Biochemist: The target is an ArnR1-like winged helix-turn-helix domain-containing protein from Methanosarcinaceae: MGVVNIRRSRIDITLDILKIASNGAKKTEIVYGANLNSNITNKYLDMLKQKELIKQQENIFVTTDKGKEYQELAKGLELK

The starting antibody Fv, numbered sequentially along each chain, is: VH: QVQLQESGAEVMKPGASVKISCKATGYGFSWFYWEWVKQRPGHGLEWIGEIGLLYDEIYYNEKFKGKATFTADTSSNTAYMQLSSLTSEDSAVYYCARRFYTMDYWGQGTTLTVSS VL: DIELTQSPATLSVTPGDSVSLSCRASQSVSTYLHWYQQKSHESPRLLIKYASQLMSGIPSRFSGSGSGTDFTLSINSVETEDFGMYFCQQNYDYPFTFGGGTKLEIK

Computed backbone of the complex, before any changes:
């Protein structure tokens, strides 16, 4: 009998990426650390840059101050 | 402080269209999904759909495809729902709600009456 | 669509009674089941998220339990302010759906 798996939401994936990029991360570190593939990671990074939750400096992605505010909001609203 | 203020009650004729607004206060308008819910006496609550502003996506309950259209204006922190080709079945109270994980804040409701 | 069936449709009780409200899902929703209260002429208010997590500001006499398909909202010692409608709602899968509601009314 299998355990019911909890589906990882877009919010969960976003929070995983922002956590990995808190002190800077290469794309490959984000792909591996967030358990994604390259194509999906590109989509999230493009969106997060456009929404200013992440910035990119050369090959390094870094969570912005706005991204940290998003993380704080999510922490206040999440499961215990 | 989070508050959702919906536009006022509407009385409409069959075949018309109406646009209901939901103006939000509080932090992070673009980080949420904005939900729309229909309530008629005897039919309970029906989820119409949502617009997700962070991911630029919209989901319509199949029952409301072609009936409802969602938009939003981030400069005014306002979400909109347009209902087209109105019939008496569209007479209801319409709620907007904010969702990060759950629908934690709701508008006061907009009463729509469609009569000939 | 995931159907949520609430029972009973109506509960008539005296203040001080303890009650349990049932919500059953047509397929597993894991713990993605939430409870709302709606008093007369008011918007719904989120009481309990994820089956059992009481929202801030909601009295501790409210509690929730369950996972999968079978969920319960309990009110220990009903107060006069508790009368109204109670809805369960799932956001496990699209479209999101609500139960038909249980009316809690004074006997």
């Amino acid at each position: 009998m299998g355990v019911v798996n909890i589906r990882r939401s877009r919010i969960d994936i976003t929070l995983d990426i922002l956590k990995i990029a808190s002190n800077g991360a290469k794309k490959t570190e984000i792909v591996y650390g967030a358990n994604l593939n390259s194509n999906i990671t590109n989509k999230y990074l493009d969106m997060l840059k456009q929404k200013e939750l992440i910035k990119q400096q050369e090959n390094i992605f870094v969570t912005t101050d706005k991204g940290k505010e998003y993380q704080e909001l999510a922490k206040g609203l999440e499961l215990k | 402080q989070v508050q959702l203020q919906e536009s006022g009650a509407e009385v409409m004729k069959p075949g018309a269209s109406v646009k209901i607004s939901c103006k939000a206060t509080g932090y992070g308008f673009s980080w949420f999904y904005w939900e729309w819910v229909k309530q008629r006496p005897g039919h309970g609550l029906e989820w119409i759909g949502e617009i997700g502003l962070l991911y630029d996506e919209i989901y319509y309950n199949e029952k409301f495809k072609g009936k409802a259209t969602f938009t939003a204006d981030t400069s005014s922190n306002t979400a909109y729902m347009q209902l087209s080709s109105l019939t008496s079945e569209d007479s209801a109270v319409y709620y907007c709600a904010r969702r990060f994980y759950t629908m934690d804040y709701w508008g006061q409701g907009t009463t729509l009456t469609v009569s000939s | 669509d995931i159907e949520l069936t609430q029972s009973p449709a109506t509960l008539s009780v005296t203040p001080g009674d303890s009650v349990s409200l049932s919500c059953r899902a047509s397929q597993s929703v894991s713990t993605y089941l939430h409870w709302y209260q709606q008093k007369s002429h008011e918007s719904p208010r989120l009481l309990i998220k994820y089956a059992s997590q009481l929202m801030s500001g909601i009295p501790s006499r409210f509690s929730g339990s369950g996972s999968g398909t079978d969920f319960t909202l309990s009110i220990n010692s009903v107060e006069t302010e508790d009368f109204g409608m109670y809805f369960c709602q799932q956001n496990y899968d699209y479209p999101f759906t609500f139960g038909g509601g249980t009316k809690l009314e004074i006997k």

Structural biologist: All the structures and binding effects here are predictions from modelled interfaces, not measurements.

Biochemist: Does W to I at HC position 31 improve binding?

Structural biologist: No, predicted binding is far worse, so the starting design remains the incumbent. This CDR-H1 tryptophan lies against the target's L53, K66, E69, Y70 and L73. Isoleucine reaches only Y70, suggesting that the patch needs a broad ring.

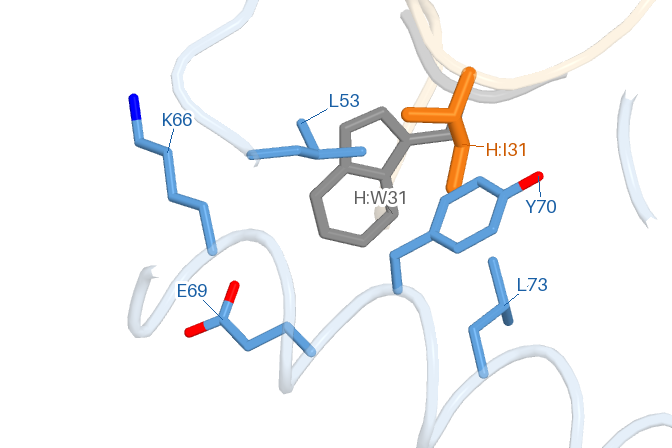
HC W to I at position 31, old side chain gray and new orange, with target L53, K66, E69, Y70 and L73 in blue. Throughout, dashed lines are the polar contacts of just the one model drawn; only those that persist from model to model count as bonds in the text.

Biochemist: Should R to L at HC position 98 bind worse than the incumbent?

Structural biologist: Yes, it is predicted to. The CDR-H3 arginine only grazes target L77, and leucine makes no lasting contact. Contacts elsewhere come and go, with LC Y50 and LC Q53 leaving target L79, so the effect may be indirect.

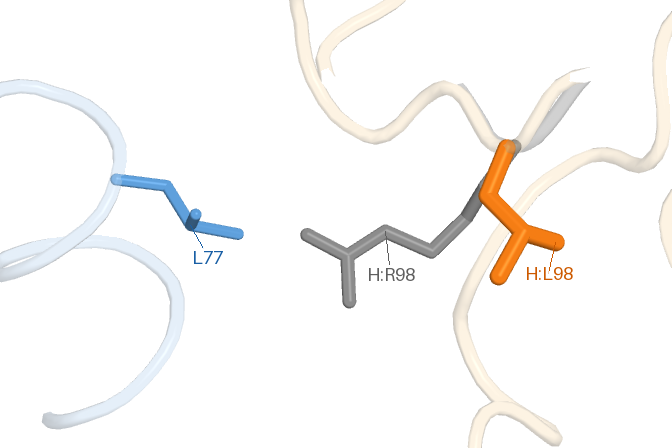
HC R to L at position 98, beside target L77.

Biochemist: How would binding shift with L to M at HC position 54 plus Y to F at HC position 55?

Structural biologist: It would probably strengthen, and this design becomes the incumbent. In CDR-H2, methionine keeps target M47 and Y70 while exchanging K51 for L53. Phenylalanine gives up tyrosine's hydrogen bonds to target T14 and the R10 and I11 backbone, but packs against R10, I11 and M47. Nonpolar packing may suit this surface, though neither replacement can be credited alone.

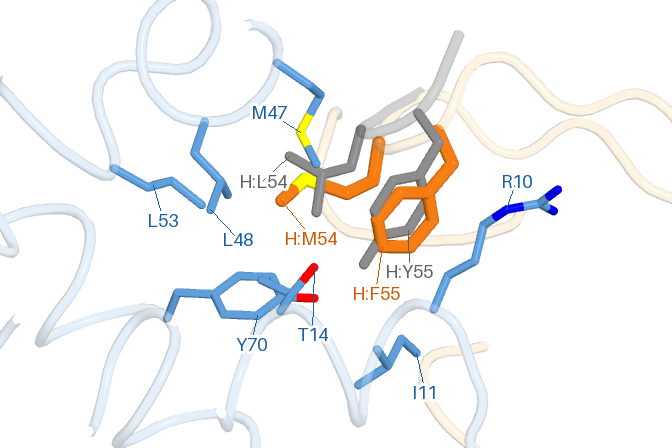
HC L to M at position 54 and Y to F at position 55, with target R10, I11, T14, M47, L48, L53 and Y70.

Biochemist: If the incumbent acquires F to H at HC position 100, which way does binding move?

Structural biologist: Sharply downward, most likely. The CDR-H3 phenylalanine nestles among target I11, Y70, L73, A74 and L77. Histidine hydrogen-bonds to Y70 but loses both leucines, and the pose shifts. A smaller, polar ring seems poorly suited to this greasy pocket.

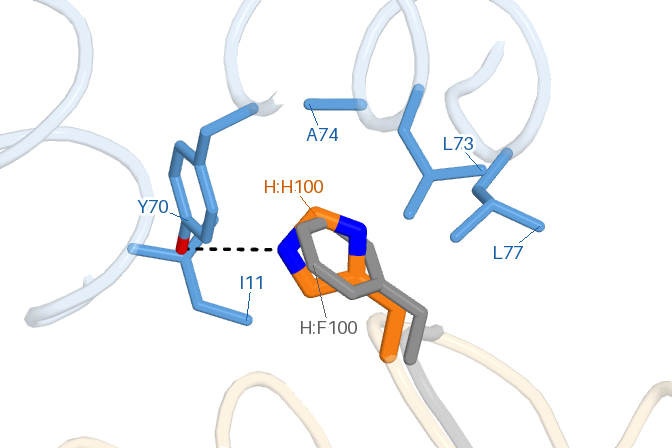
HC F to H at position 100, with target I11, Y70, L73, A74 and L77.

Biochemist: Is the interaction likely to be reinforced by Y to W at HC position 101?

Structural biologist: Yes, likely reinforced, making this the new incumbent. Tryptophan keeps tyrosine's contacts with target I11, L77 and E78, adds L15 and A74, and hydrogen-bonds to D12. The larger ring apparently fills spare room while offering its NH to the acid. LC Y92 also gains contact with target R7, and LC S56 with K80.

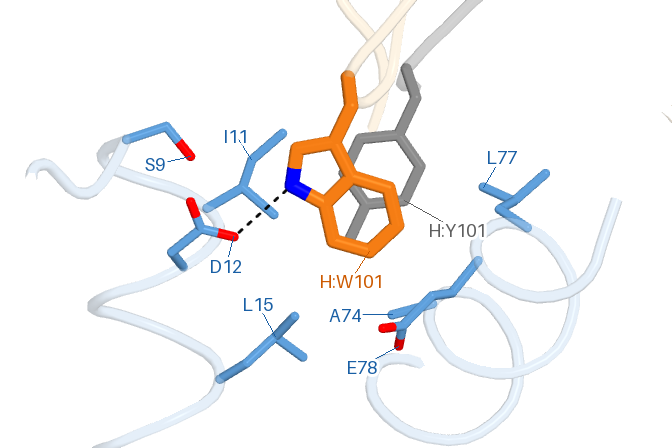
HC Y to W at position 101, with target S9, I11, D12, L15, A74, L77 and E78.

Biochemist: What is the expected affinity change for F to L at HC position 32?

Structural biologist: A large predicted decrease. This CDR-H1 phenylalanine rests on target L73 and L77, whereas leucine just brushes L73. It probably lacks the reach to cover both.

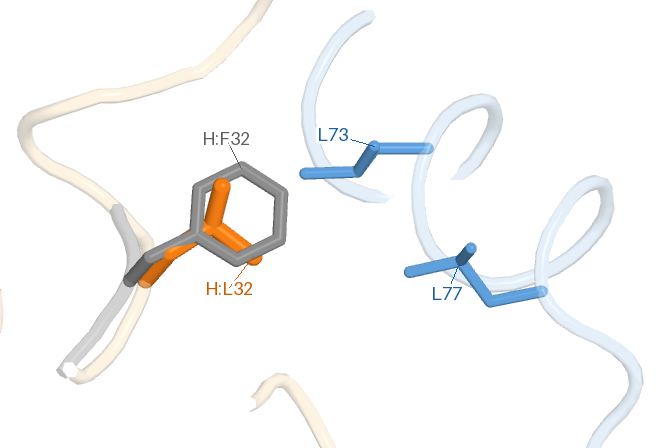
HC F to L at position 32, with target L73 and L77.

Biochemist: Do L to A at HC position 53 and E to L at HC position 57 together improve binding?

Structural biologist: No, predicted binding stays about the same, and the incumbent stands. HC position 53 hydrogen-bonds to target K51 through its backbone, which alanine preserves. Leucine at HC position 57 loses the salt bridge to target R10 but still leans on it, so that charge pair looks dispensable.

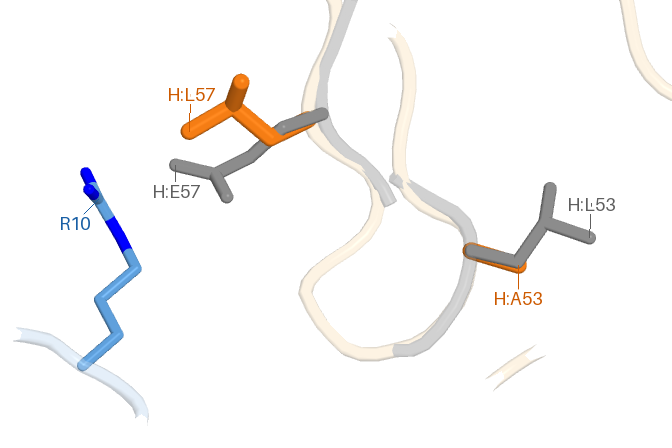
HC L to A at position 53 and E to L at position 57, with target R10.

Biochemist: Should W to L at HC position 31 with M to L at LC position 55 bind worse than the incumbent?

Structural biologist: Yes, worse in the prediction. The HC leucine retains only target Y70 and L73 from tryptophan's patch. In CDR-L2, methionine packs against target K80, which leucine scarcely reaches. Either loss could contribute.

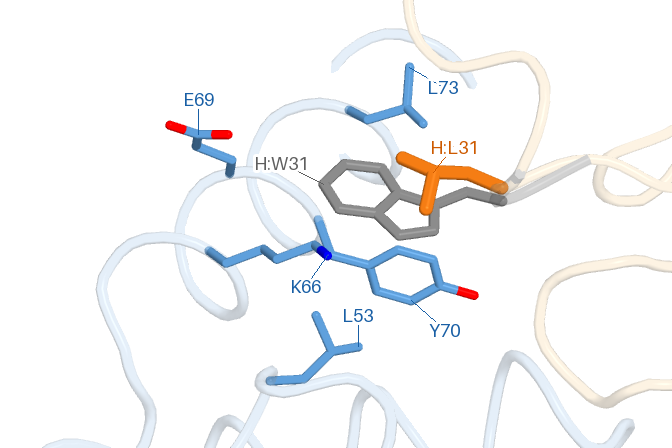
HC W to L at position 31, with target L53, K66, E69, Y70 and L73.

Biochemist: How would binding respond to F to L at HC position 55 plus Y to H at LC position 32?

Structural biologist: It would likely weaken. Leucine keeps target R10 and M47 but trades I11 for Y44, and HC W101 loses its bond to target D12. The CDR-L1 histidine drops tyrosine's already faint contact with target R7. The missing phenyl ring is a plausible cause, but it isn't isolated.

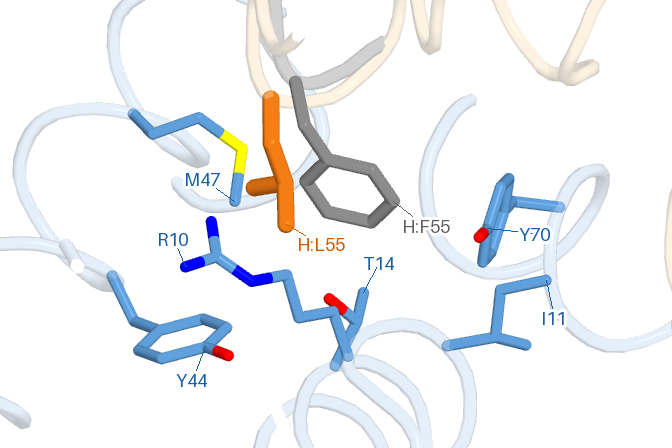
HC F to L at position 55, with target R10, I11, T14, Y44, M47 and Y70.

Biochemist: Suppose the incumbent takes W to M at HC position 31 and M to L at HC position 54. Where does binding go?

Structural biologist: Downward, most likely. Methionine at 31 covers only target Y70 and L73, while leucine at 54 loses target M47. The backbone bond from HC L53 to target K51 also disappears. The result fits a need for tryptophan's breadth, though both replacements may matter.

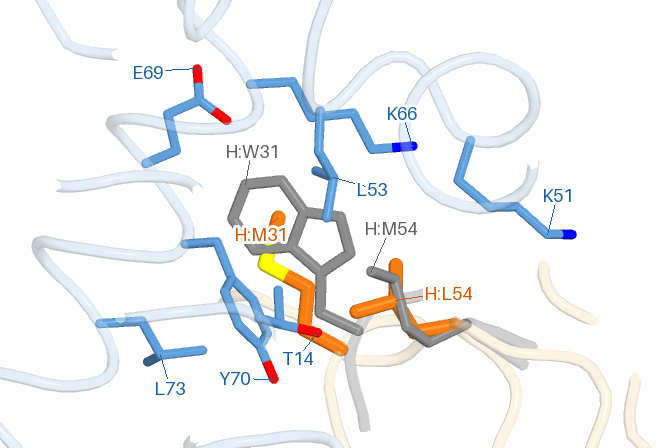
HC W to M at position 31 and M to L at position 54, with target T14, K51, L53, K66, E69, Y70 and L73.

Biochemist: Would Y to E at LC position 92 reinforce the interaction?

Structural biologist: No, it is likely left as is, so the incumbent stays. The CDR-L3 tyrosine packs against target R7 and forms a backbone hydrogen bond with it. Glutamate makes no stable contact despite its complementary charge, suggesting that this loop contact contributes little.

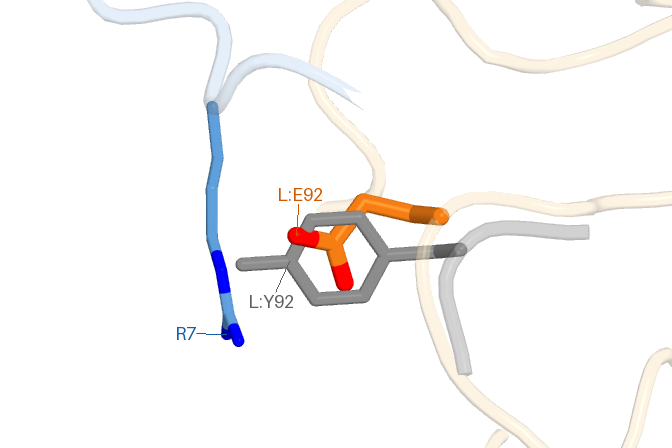
LC Y to E at position 92, beside target R7.

Biochemist: What affinity change is expected from K to W at LC position 49?

Structural biologist: A large drop is predicted. This framework lysine hydrogen-bonds to the backbone of target L77, E78 and K80, where a helix ends and exposed carbonyls would welcome a positive charge. Tryptophan merely rests against E78, and HC W101 loses its contacts with target D12 and A74.

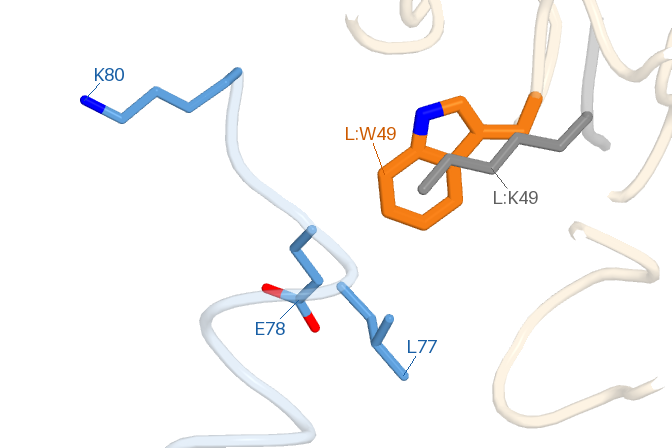
LC K to W at position 49, with target L77, E78 and K80.

Biochemist: Does F to W at HC position 32 with F to Y at HC position 100 give better binding?

Structural biologist: No, modelled binding is far worse. Tryptophan keeps target L73 but loses L77. Tyrosine hydrogen-bonds to target Y70 and swaps L77 for L73. The pose shifts, and HC W101 loses target D12 and L15. Extra bulk or polarity may be unwelcome here, but the two effects can't be separated.

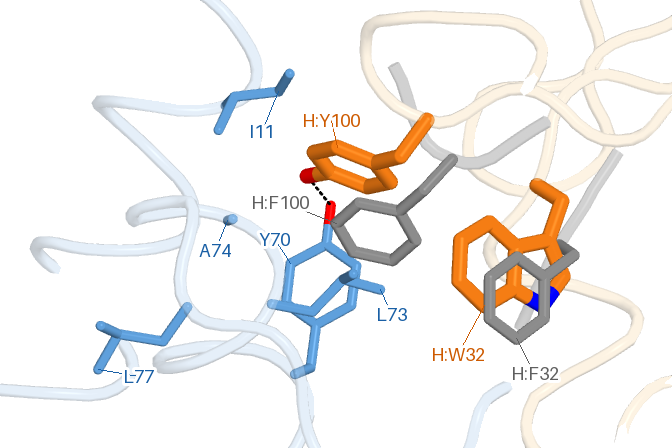
HC F to W at position 32 and F to Y at position 100, with target I11, Y70, L73, A74 and L77.

Biochemist: Should E to R at HC position 57 bind worse than the incumbent?

Structural biologist: No, it should bind about the same, and the incumbent is kept. Arginine puts a like charge near target R10 in place of the salt bridge, yet still packs against it. As with leucine, charge here seems to matter little.

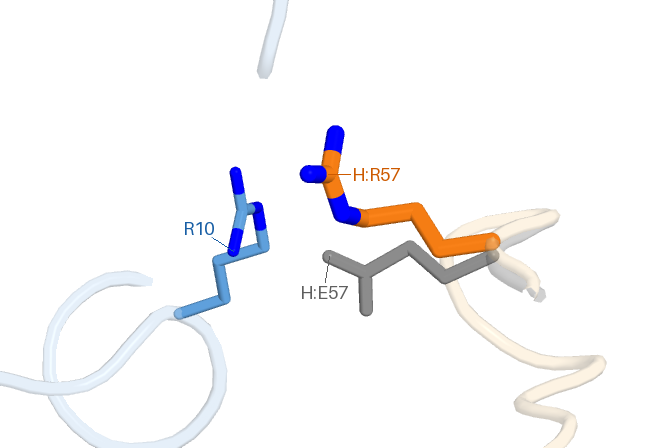
HC E to R at position 57, beside target R10.

Biochemist: How would binding change with M to Y at HC position 54 and W to R at HC position 101?

Structural biologist: It would likely weaken greatly. Tyrosine gains a backbone hydrogen bond with target K51 but loses M47. Arginine forms a salt bridge with target D12 and keeps I11, while abandoning L15, A74, L77 and E78. The polar gains apparently can't repay the combined loss of packing.

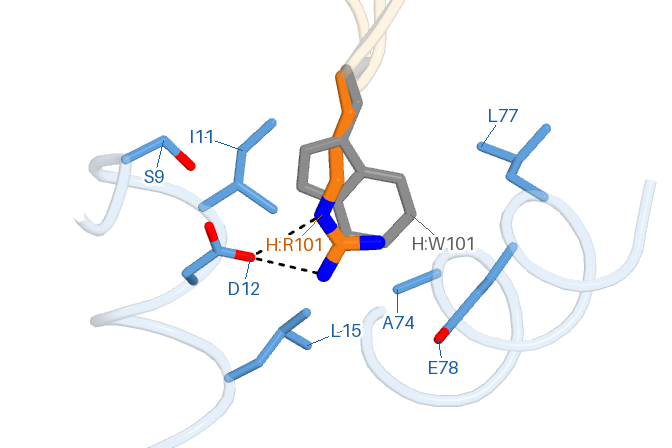
HC W to R at position 101, with target S9, I11, D12, L15, A74, L77 and E78.

Biochemist: Which design is best overall?

Structural biologist: The incumbent, carrying L to M at position 54, Y to F at position 55 and Y to W at position 101, all in the HC. Its interface is confidently modelled, and it is predicted to bind far better than the start: VH: QVQLQESGAEVMKPGASVKISCKATGYGFSWFYWEWVKQRPGHGLEWIGEIGLMFDEIYYNEKFKGKATFTADTSSNTAYMQLSSLTSEDSAVYYCARRFWTMDYWGQGTTLTVSS VL: DIELTQSPATLSVTPGDSVSLSCRASQSVSTYLHWYQQKSHESPRLLIKYASQLMSGIPSRFSGSGSGTDFTLSINSVETEDFGMYFCQQNYDYPFTFGGGTKLEIK

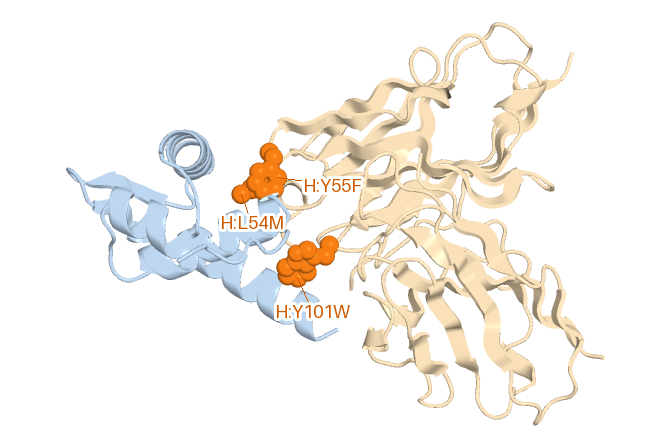
The final complex, with the target pale blue, the binder pale orange and side chains differing from the start as orange spheres.

Biochemist: What does this target want from a binder?

Structural biologist: The predictions favor well-fitted aromatic rings on its hydrophobic helical surface: HC W31 across target L53 and K66 to L73, HC F32 on target L73 and L77, HC F100 between target I11 and Y70 to L77, and HC W101 reaching target L15 and D12. They also favor the nonpolar pair HC M54 and HC F55 around target M47, and LC K49 for the backbone at the helix end.

HC positions 53 and 57 and LC position 92 look tolerant. The predictions argue against shrinking the key rings, putting polar groups at HC position 100, replacing HC R98 with leucine, or giving up broad packing for a single hydrogen bond or salt bridge.